A tryptophan, the only one in the target sequence, sat in a largely helical binding site that mixed nonpolar side chains with acidic and basic ones. The target was a CopG family transcriptional regulator from the Cyanobacteriota/Melainabacteria group, and the binder was a nanobody. All structures and outcomes below were predicted by computer, and none was tested in the laboratory.

Target sequence: MKRQTATKVAKPKVSLDMSVIQRLDESLPLQTDEWNRAEQLLMQLTEFAPNSLVMEVVNAIAVYADDQARRGYILGQEDLAKELKQRVA

Starting nanobody: EVQLVESGGGLVQPGGSLRLSCTASGMISLPFTMGWYRQAPGNQRELAATIFLTFITNYADSVKGRFTISRDKNTVYLQMNSLKPEDTAVYYCHLHQPYRYDGSVDYWGQGTQVTVSS

The predicted pose of the binder on its target:
């Protein structure tokens, strides 16, 4: 059986330069108390839901979180630029 | 970029055991899948075992019940029991990061030889 319609792949909506993305990734801790707690809850969910669904949820949340980080970076740059222009004026 | 450092391969008799390990270092962000693929001479590289987070595992049918994958932070282990001559292959550590750099990224280790021979 063939597929005619391509499956949409979730990815971050905000585009940044690759060097910025790399620095964002390097600055993120691999483990936090919040993540450890989330992982415990996800493990409990696999008792009631297929592993594939749990993986989809984790990936969707990761894309959302990545987008928010990228938006924060851009907003910070925009705010600094506005402040500098106001000081010169 | 990510570097994968493998260890634990070697020569073992049929029925024996080996434990592979692979440590990932460098730019890694959650979530990611780690695992092991293997390639025998003249064959294509095939999945042996993978783990997502610390508890979602997947195994090739040919190794189920004999191999156990586990993960501690950025290190993955493959416990290989009841080894058979057909398990002889180069075992490559693999790390997959979905949704980075406008897409998924795959990283591979240099490979470690596992030989099962009497």
């Amino acid at each position: 059986m063939k597929r005619q319609t391509a499956t949409k792949v979730a990815k971050p909506k905000v585009s940044l330069d690759m060097s910025v993305i790399q620095r964002l990734d390097e600055s993120l801790p691999l483990q936090t108390d919040e993540w450890n707690r989330a992982e415990q809850l996800l493990m409990q969910l696999t008792e009631f839901a297929p592993n594939s669904l749990v993986m989809e949820v984790v990936n969707a949340i990761a894309v959302y979180a990545d987008d928010q980080a990228r938006r924060g970076y851009i907003l910070g740059q925009e705010d600094l630029a506005k402040e500098l222009k106001q000081r010169v004026a | 970029e990510v570097q994968l450092v493998e260890s634990g391969g070697g020569l073992v008799q049929p029925g024996g055991s080996l434990r592979l390990s692979c440590t990932a270092s460098g730019m890694i962000s959650l979530p990611f899948t780690m695992g092991w693929y293997r390639q025998a001479p003249g064959n294509q590289r095939e999945l042996a075992a993978t783990i997502f987070l610390t508890f979602i595992t997947n195994y090739a049918d040919s190794v189920k019940g004999r191999f156990t994958i586990s993960r501690d932070k950025n290190t993955v282990y493959l416990q290989m029991n009841s080894l058979k001559p057909e398990d002889t292959a180069v075992y490559y550590c693999h790390l997959h990061q979905p949704y980075r750099y406008d897409g998924s990224v795959d990283y591979w280790g240099q490979g470690t030889q596992v030989t099962v021979s009497s």

Residues were numbered sequentially along each chain, without an antibody numbering scheme. Initially, the binder's CDR2 loop lay against a mostly hydrophobic target surface running from Trp35 to Val58, where binder Thr54 hydrogen-bonded to target Glu39. CDR1 reached target Glu26, Val58 and Ala62, while CDR3 met target Met18, Ile21, Asp25 and Val63. Each candidate edited the baseline, the best binder so far, and was compared with it.

## Candidate 1

Following the introduction of methionine in place of Phe52 and phenylalanine in place of Tyr101, the nanobody was predicted to bind more weakly. In the baseline, Phe52 in CDR2 rested on target Met55 and Val58, and Tyr101 in CDR3 on target Met18 and Ile21. The edits removed a rigid ring and a hydroxyl group, respectively, but the candidate could not be placed reliably enough to show which mattered.

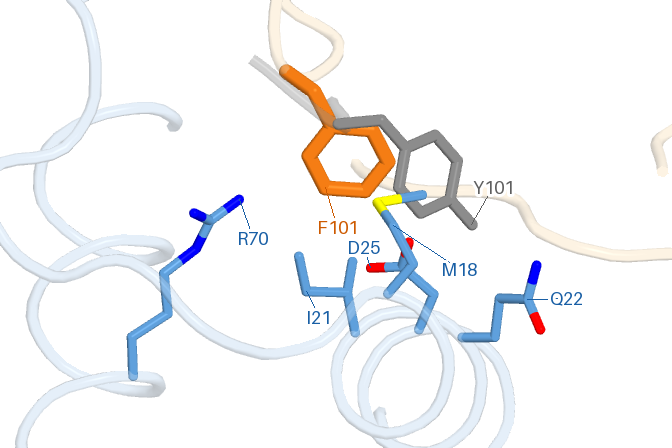
Phenylalanine (orange, new) in place of Tyr101 (gray, old), with target residues including Met18 and Ile21 in blue. In every panel, a dashed line is a polar contact in that particular model; the text counts only contacts that most of the models share.

## Candidate 2

The variant with arginine in place of Phe52 and isoleucine in place of Leu53 bound far worse in the prediction. No dependable binding arrangement emerged. Arginine may have been a poor match for nonpolar target Met55 and Val58, while isoleucine changed the shape of the side chain that had met target Trp35 and Val58.

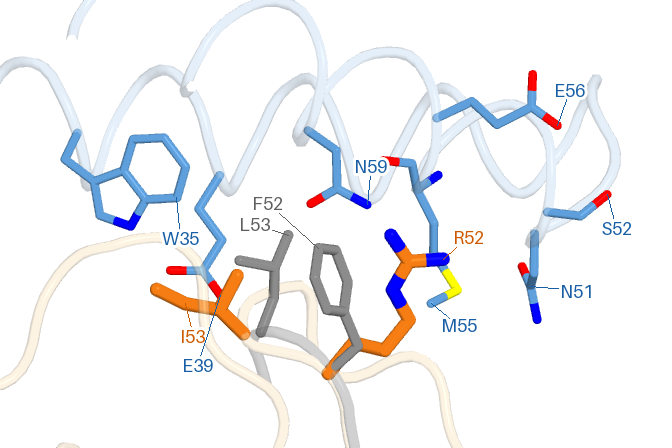
Arginine in place of Phe52 and isoleucine in place of Leu53, overlaid on the earlier pose near target Trp35 and Met55.

## Candidate 3

Relative to the baseline, leucine in place of Ile28 and arginine in place of Leu53 made a poorer predicted binder. Ile28 in CDR1 had only grazed target Asp25 and Leu30, whereas Leu53 had packed against target Trp35 and Val58. Putting a charge at that hydrophobic contact was the likelier cost, although the candidate's placement was too uncertain to tell.

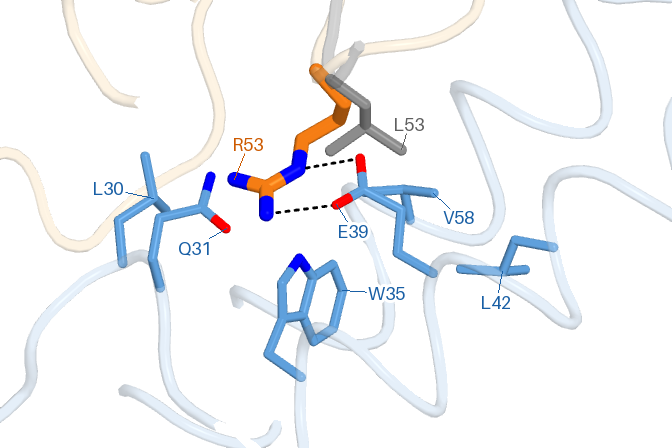
Arginine in place of Leu53, near target Trp35, Glu39 and Val58.

## Candidate 4

With proline in place of Ser104 and tyrosine in place of Val105, the nanobody was expected to bind more strongly. Neither CDR3 position had held a steady contact, and afterward Tyr105 merely brushed target Lys11. However, the binder shifted, bringing its Met27, Pro31 and Leu53 against target Met18, Asn59 and Glu39, respectively. The benefit was probably indirect, perhaps because proline restricted the loop's shape. This candidate became the baseline.

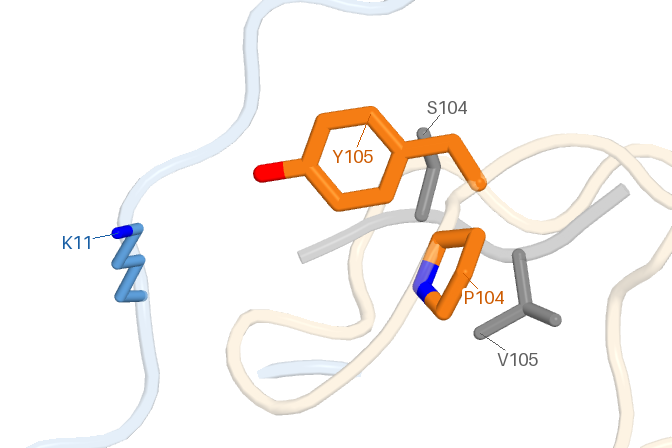
Proline in place of Ser104 and tyrosine in place of Val105, with target Lys11.

## Candidate 5

The variant carrying aspartate in place of Tyr99 and phenylalanine in place of Tyr101 was modelled as binding worse. Tyr99 had covered target Val9 and Val63, whereas the short, charged aspartate only skimmed target Lys13 and Val63. Phe101 settled against target Asp66 and Arg70, where tyrosine had been loosely engaged, but the binder moved and its Arg100 lost a salt bridge to target Asp25. The lost packing and charge pairing may have outweighed the new contacts.

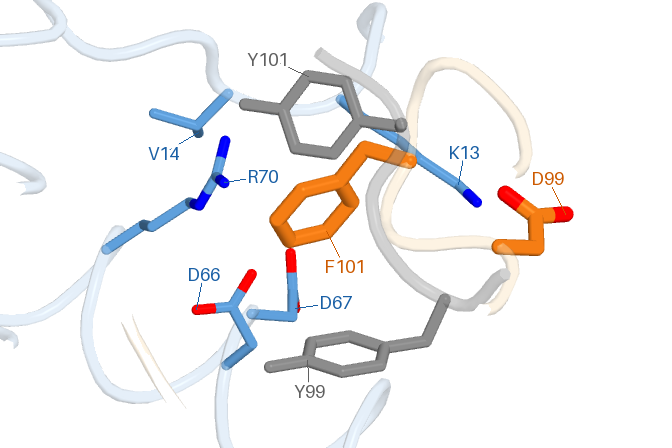
Aspartate in place of Tyr99 and phenylalanine in place of Tyr101 near target Lys13, Asp66 and Arg70, with the old binder overlaid on the new pose.

## Candidate 6

Compared with the baseline, serine in place of both Gly26 and Phe55 gave a poorer binder in the prediction. Gly26 had lain at the margin, by target Glu26, but Phe55 had spread across target Glu39, Leu42 and Met43. A small polar residue could hardly cover that surface, a plausible explanation that went unchecked because no reliable pose was obtained.

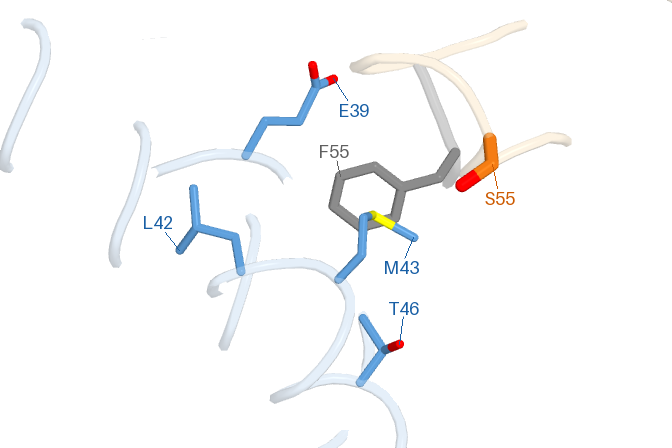
Serine in place of Phe55, beside target Glu39, Leu42 and Met43.

## Candidate 7

After three edits, histidine in place of Thr54, tryptophan in place of Tyr99 and glutamate in place of Asp106, predicted binding was stronger. His54 preserved hydrogen bonding to target Glu39 and also bonded to it through the backbone. Trp99 traded the tyrosine's contacts with target Val9 and Val63 for target Asn59, Ala62 and Asp66, a helical face that may have suited its broad ring. Position 106 made no lasting contact before or after. Their contributions could not be separated, and all three edits entered the baseline.

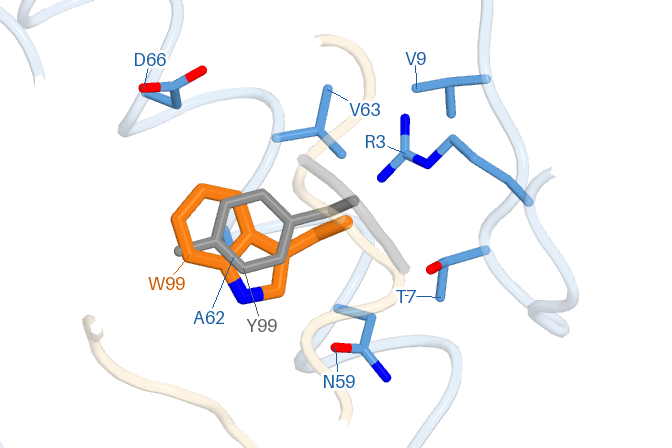
Tryptophan in place of Tyr99, with target Val9, Asn59, Ala62, Val63 and Asp66.

## Candidate 8

The variant with tyrosine in place of Trp99 and glycine in place of Asp102 was computed to bind far worse. Tyrosine returned to target Val63, giving up the tryptophan's wider coverage, and glycine abolished the salt bridge from Asp102 to target Arg70. The binder also shifted, taking its Met27 off target Met18, Ile21 and Gln22. These CDR3 residues may therefore have helped position CDR1.

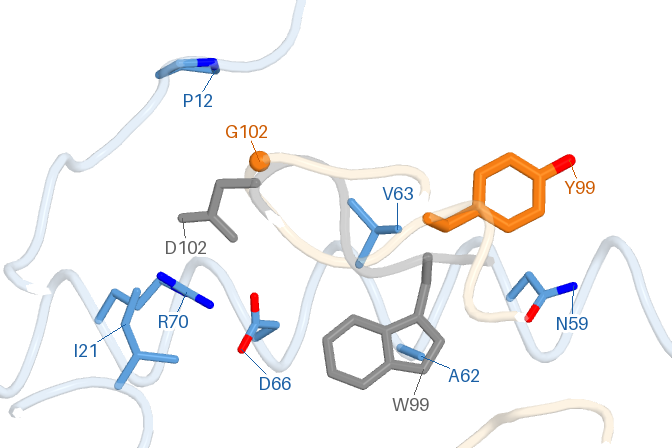
Tyrosine in place of Trp99 and glycine in place of Asp102, near target Asn59, Val63, Asp66 and Arg70.

## Candidate 9

Against the baseline, leucine in place of Phe52 and arginine in place of Tyr101 produced a poorer predicted binder. Leu52 still met target Met55 and Val58 but no longer reached Asn59. Where tyrosine had rested on target Val9 and Pro12, Arg101 lay along target Val9, Ala10 and Lys11, hydrogen-bonding to the Ala10 backbone without finding an acidic partner. Binder Met27 left target Met18, Ile21 and Gln22, a loss that new CDR1 contacts with target Asp25 and Glu26 apparently did not offset.

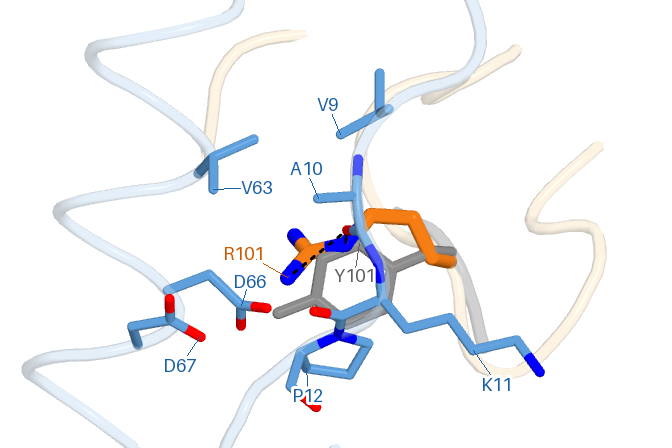
Arginine in place of Tyr101, near target Val9, Ala10, Lys11 and Pro12.

## Candidate 10

Following the installation of arginine in place of Tyr101 and glutamate in place of Tyr105, the nanobody bound more strongly in the model. Arg101 now lay against target Pro12 and Val63 and formed salt bridges with target Asp66 and Asp67, despite the like charge of nearby Arg70. Glu105 paired with target Lys8, where tyrosine had made no steady contact. Charge matching probably helped, but candidate 9 showed that the arginine's placement depended on the accompanying edits. Both edits were carried into the baseline.

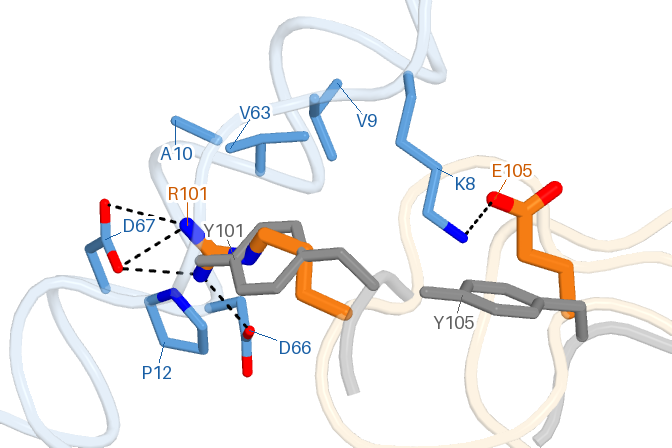
Arginine in place of Tyr101 and glutamate in place of Tyr105, with target Lys8, Pro12, Asp66 and Asp67.

## Candidate 11

The variant bearing phenylalanine in place of Leu30 and tyrosine in place of Phe52 was predicted to bind worse. Binder Leu30 had nestled against target Leu30 and Trp35, whereas the bulkier ring left them and only grazed target Ala62. Tyr52 retained target Met55 and Val58 and added a hydrogen bond to Asn59. That bond apparently did not compensate for looser CDR1 packing, which also cost contacts with target Ile21, Asp25 and Asn59.

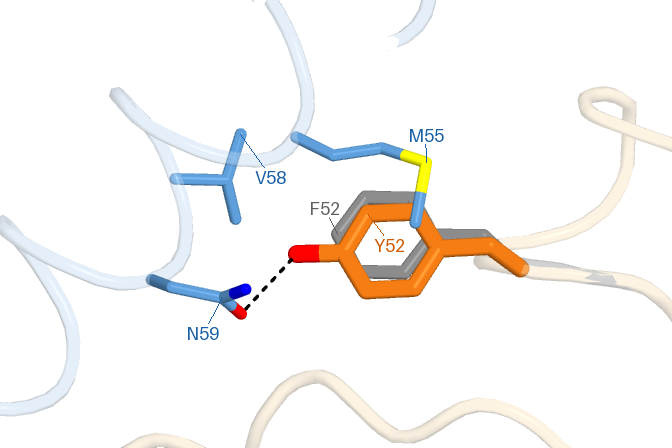
Tyrosine in place of Phe52, with target Met55, Val58 and Asn59.

## Candidate 12

Relative to the baseline, methionine in place of Phe52 and leucine in place of Asp102 made a far poorer binder by prediction. Met52 kept the contacts with target Met55 and Val58. Leu102 lay against target Ile21 and Arg70 and removed a like-charge approach to target Asp66, but could not form the salt bridge to Arg70. The binder shifted, and its Met27 again left target Met18, Ile21 and Gln22, suggesting that the charge pair had helped hold the pose.

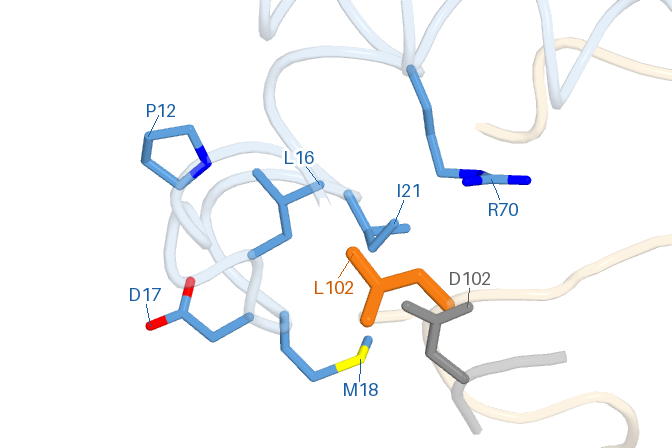
Leucine in place of Asp102, near target Ile21 and Arg70.

## Candidate 13

With histidine in place of Trp99 and tryptophan in place of Asp102, binding was expected to be far weaker. The smaller His99 met target Asn59 and Val63 but lost Ala62 and Asp66. Trp102 exchanged the salt bridge for packing on target Met18, Ile21 and Arg70, while binder Met27 lost target Met18 and Ile21, possibly through crowding. Small, aliphatic and aromatic replacements for Asp102 had now all accompanied large predicted losses, though never as lone edits.

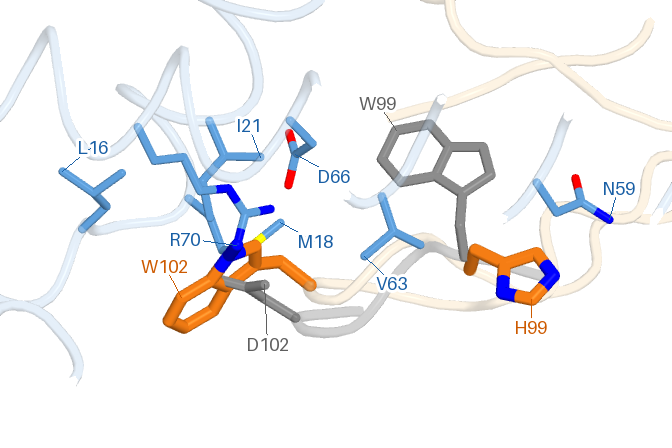
Histidine in place of Trp99 and tryptophan in place of Asp102, near target Met18, Ile21, Asn59, Val63 and Arg70.

## Candidate 14

The variant combining valine in place of Thr33, arginine in place of Ile56 and leucine in place of Arg100 bound far worse in the calculation. Its position on the target was unresolved. Thr33 had made only glancing contact with target Met55, but Ile56 had packed against target Asn51 and Met55, and Arg100 had paired with target Asp25. Adding charge at a packing site and removing it from a salt bridge could each have hurt.

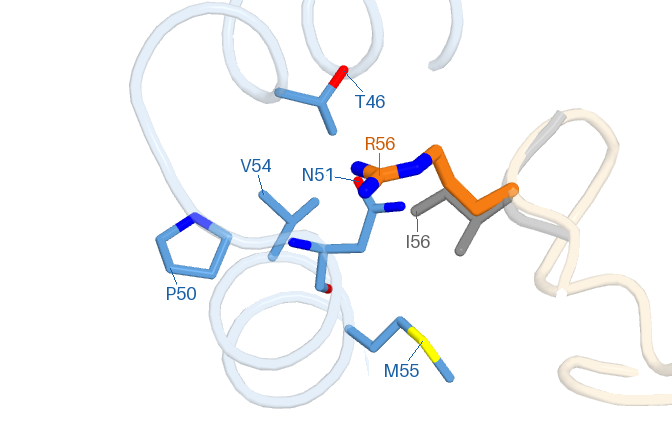
Arginine in place of Ile56, overlaid on the earlier pose near target Asn51, Val54 and Met55.

## Candidate 15

Compared with the baseline, valine in place of Leu30 and arginine in place of Leu53 yielded a far poorer predicted binder. Both leucines had leaned on target Trp35, so the edits shortened one of its partners and charged the other. Although Leu53 had also touched target Glu39, a possible partner for arginine, no credible pose emerged. As in candidate 3, this position seemed to favor a nonpolar side chain.

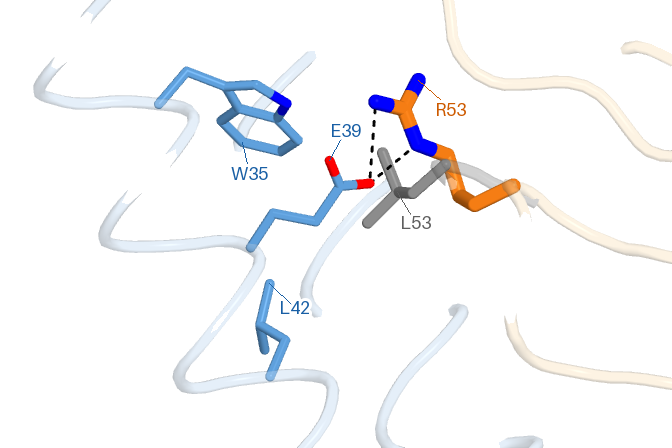
Arginine in place of Leu53, beside target Trp35, Glu39 and Leu42.

## Candidate 16

Following the substitution of isoleucine in place of Leu30 and serine in place of Thr33, the nanobody was modelled as binding more weakly. Ile30 still met target Leu30 and Trp35, and Ser33 lost only a faint contact with target Met55. These direct contacts explained little. Nearby, binder Pro31 lost target Asn59 and binder Phe32 lost target Leu30, hinting that CDR1 was sensitive to small changes in shape.

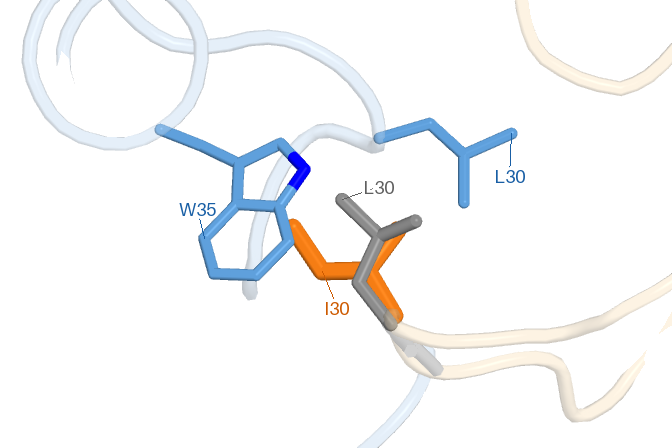
Isoleucine in place of Leu30, with target Leu30 and Trp35.

## Final design

Candidate 10 was the best design overall. It differed from the start at His54, Trp99, Arg101, Pro104, Glu105 and Glu106 and was predicted to bind far better, with moderate confidence in the modelled interface.

Final nanobody: EVQLVESGGGLVQPGGSLRLSCTASGMISLPFTMGWYRQAPGNQRELAATIFLHFITNYADSVKGRFTISRDKNTVYLQMNSLKPEDTAVYYCHLHQPWRRDGPEEYWGQGTQVTVSS

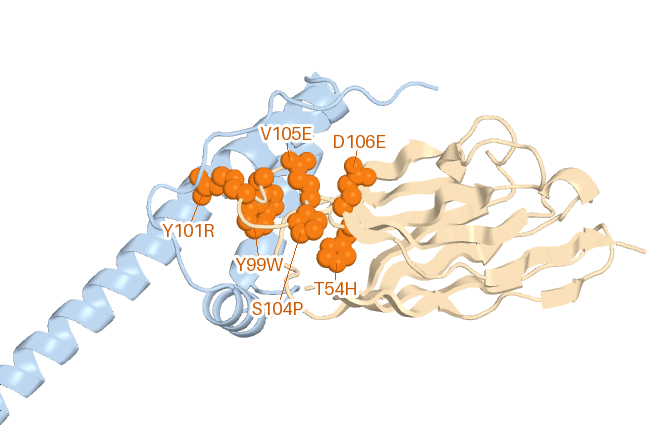
The final complex, with the target pale blue, the binder pale orange and side chains that differ from the start as orange spheres.

Because edits always came in groups, the preferences at individual positions remained inferences. In CDR1 and CDR2, the predictions favored close hydrophobic packing: binder Leu30 and Leu53 against target Trp35, Phe52 against target Met55 and Val58, Phe55 against target Leu42 and Met43, Ile56 against target Met55, and Met27 against target Met18 and Ile21. Within that surface, they favored a hydrogen-bonding residue such as histidine at binder position 54, facing target Glu39.

In CDR3, the predictions favored a broad ring at position 99 over target Asn59, Ala62 and Asp66, surrounded by complementary charges. Binder Arg100 paired with target Asp25, Arg101 with target Asp66 and Asp67, Asp102 with target Arg70, and Glu105 with target Lys8. Binder Pro104 may have supported the loop without contacting the target.

The predictions argued against arginine at binder positions 52, 53 and 56, smaller side chains at 55 and 99, and neutral ones at 100 and 102. Even conservative replacements of binder Leu30 or Phe52 appeared only in candidates with weaker predicted binding.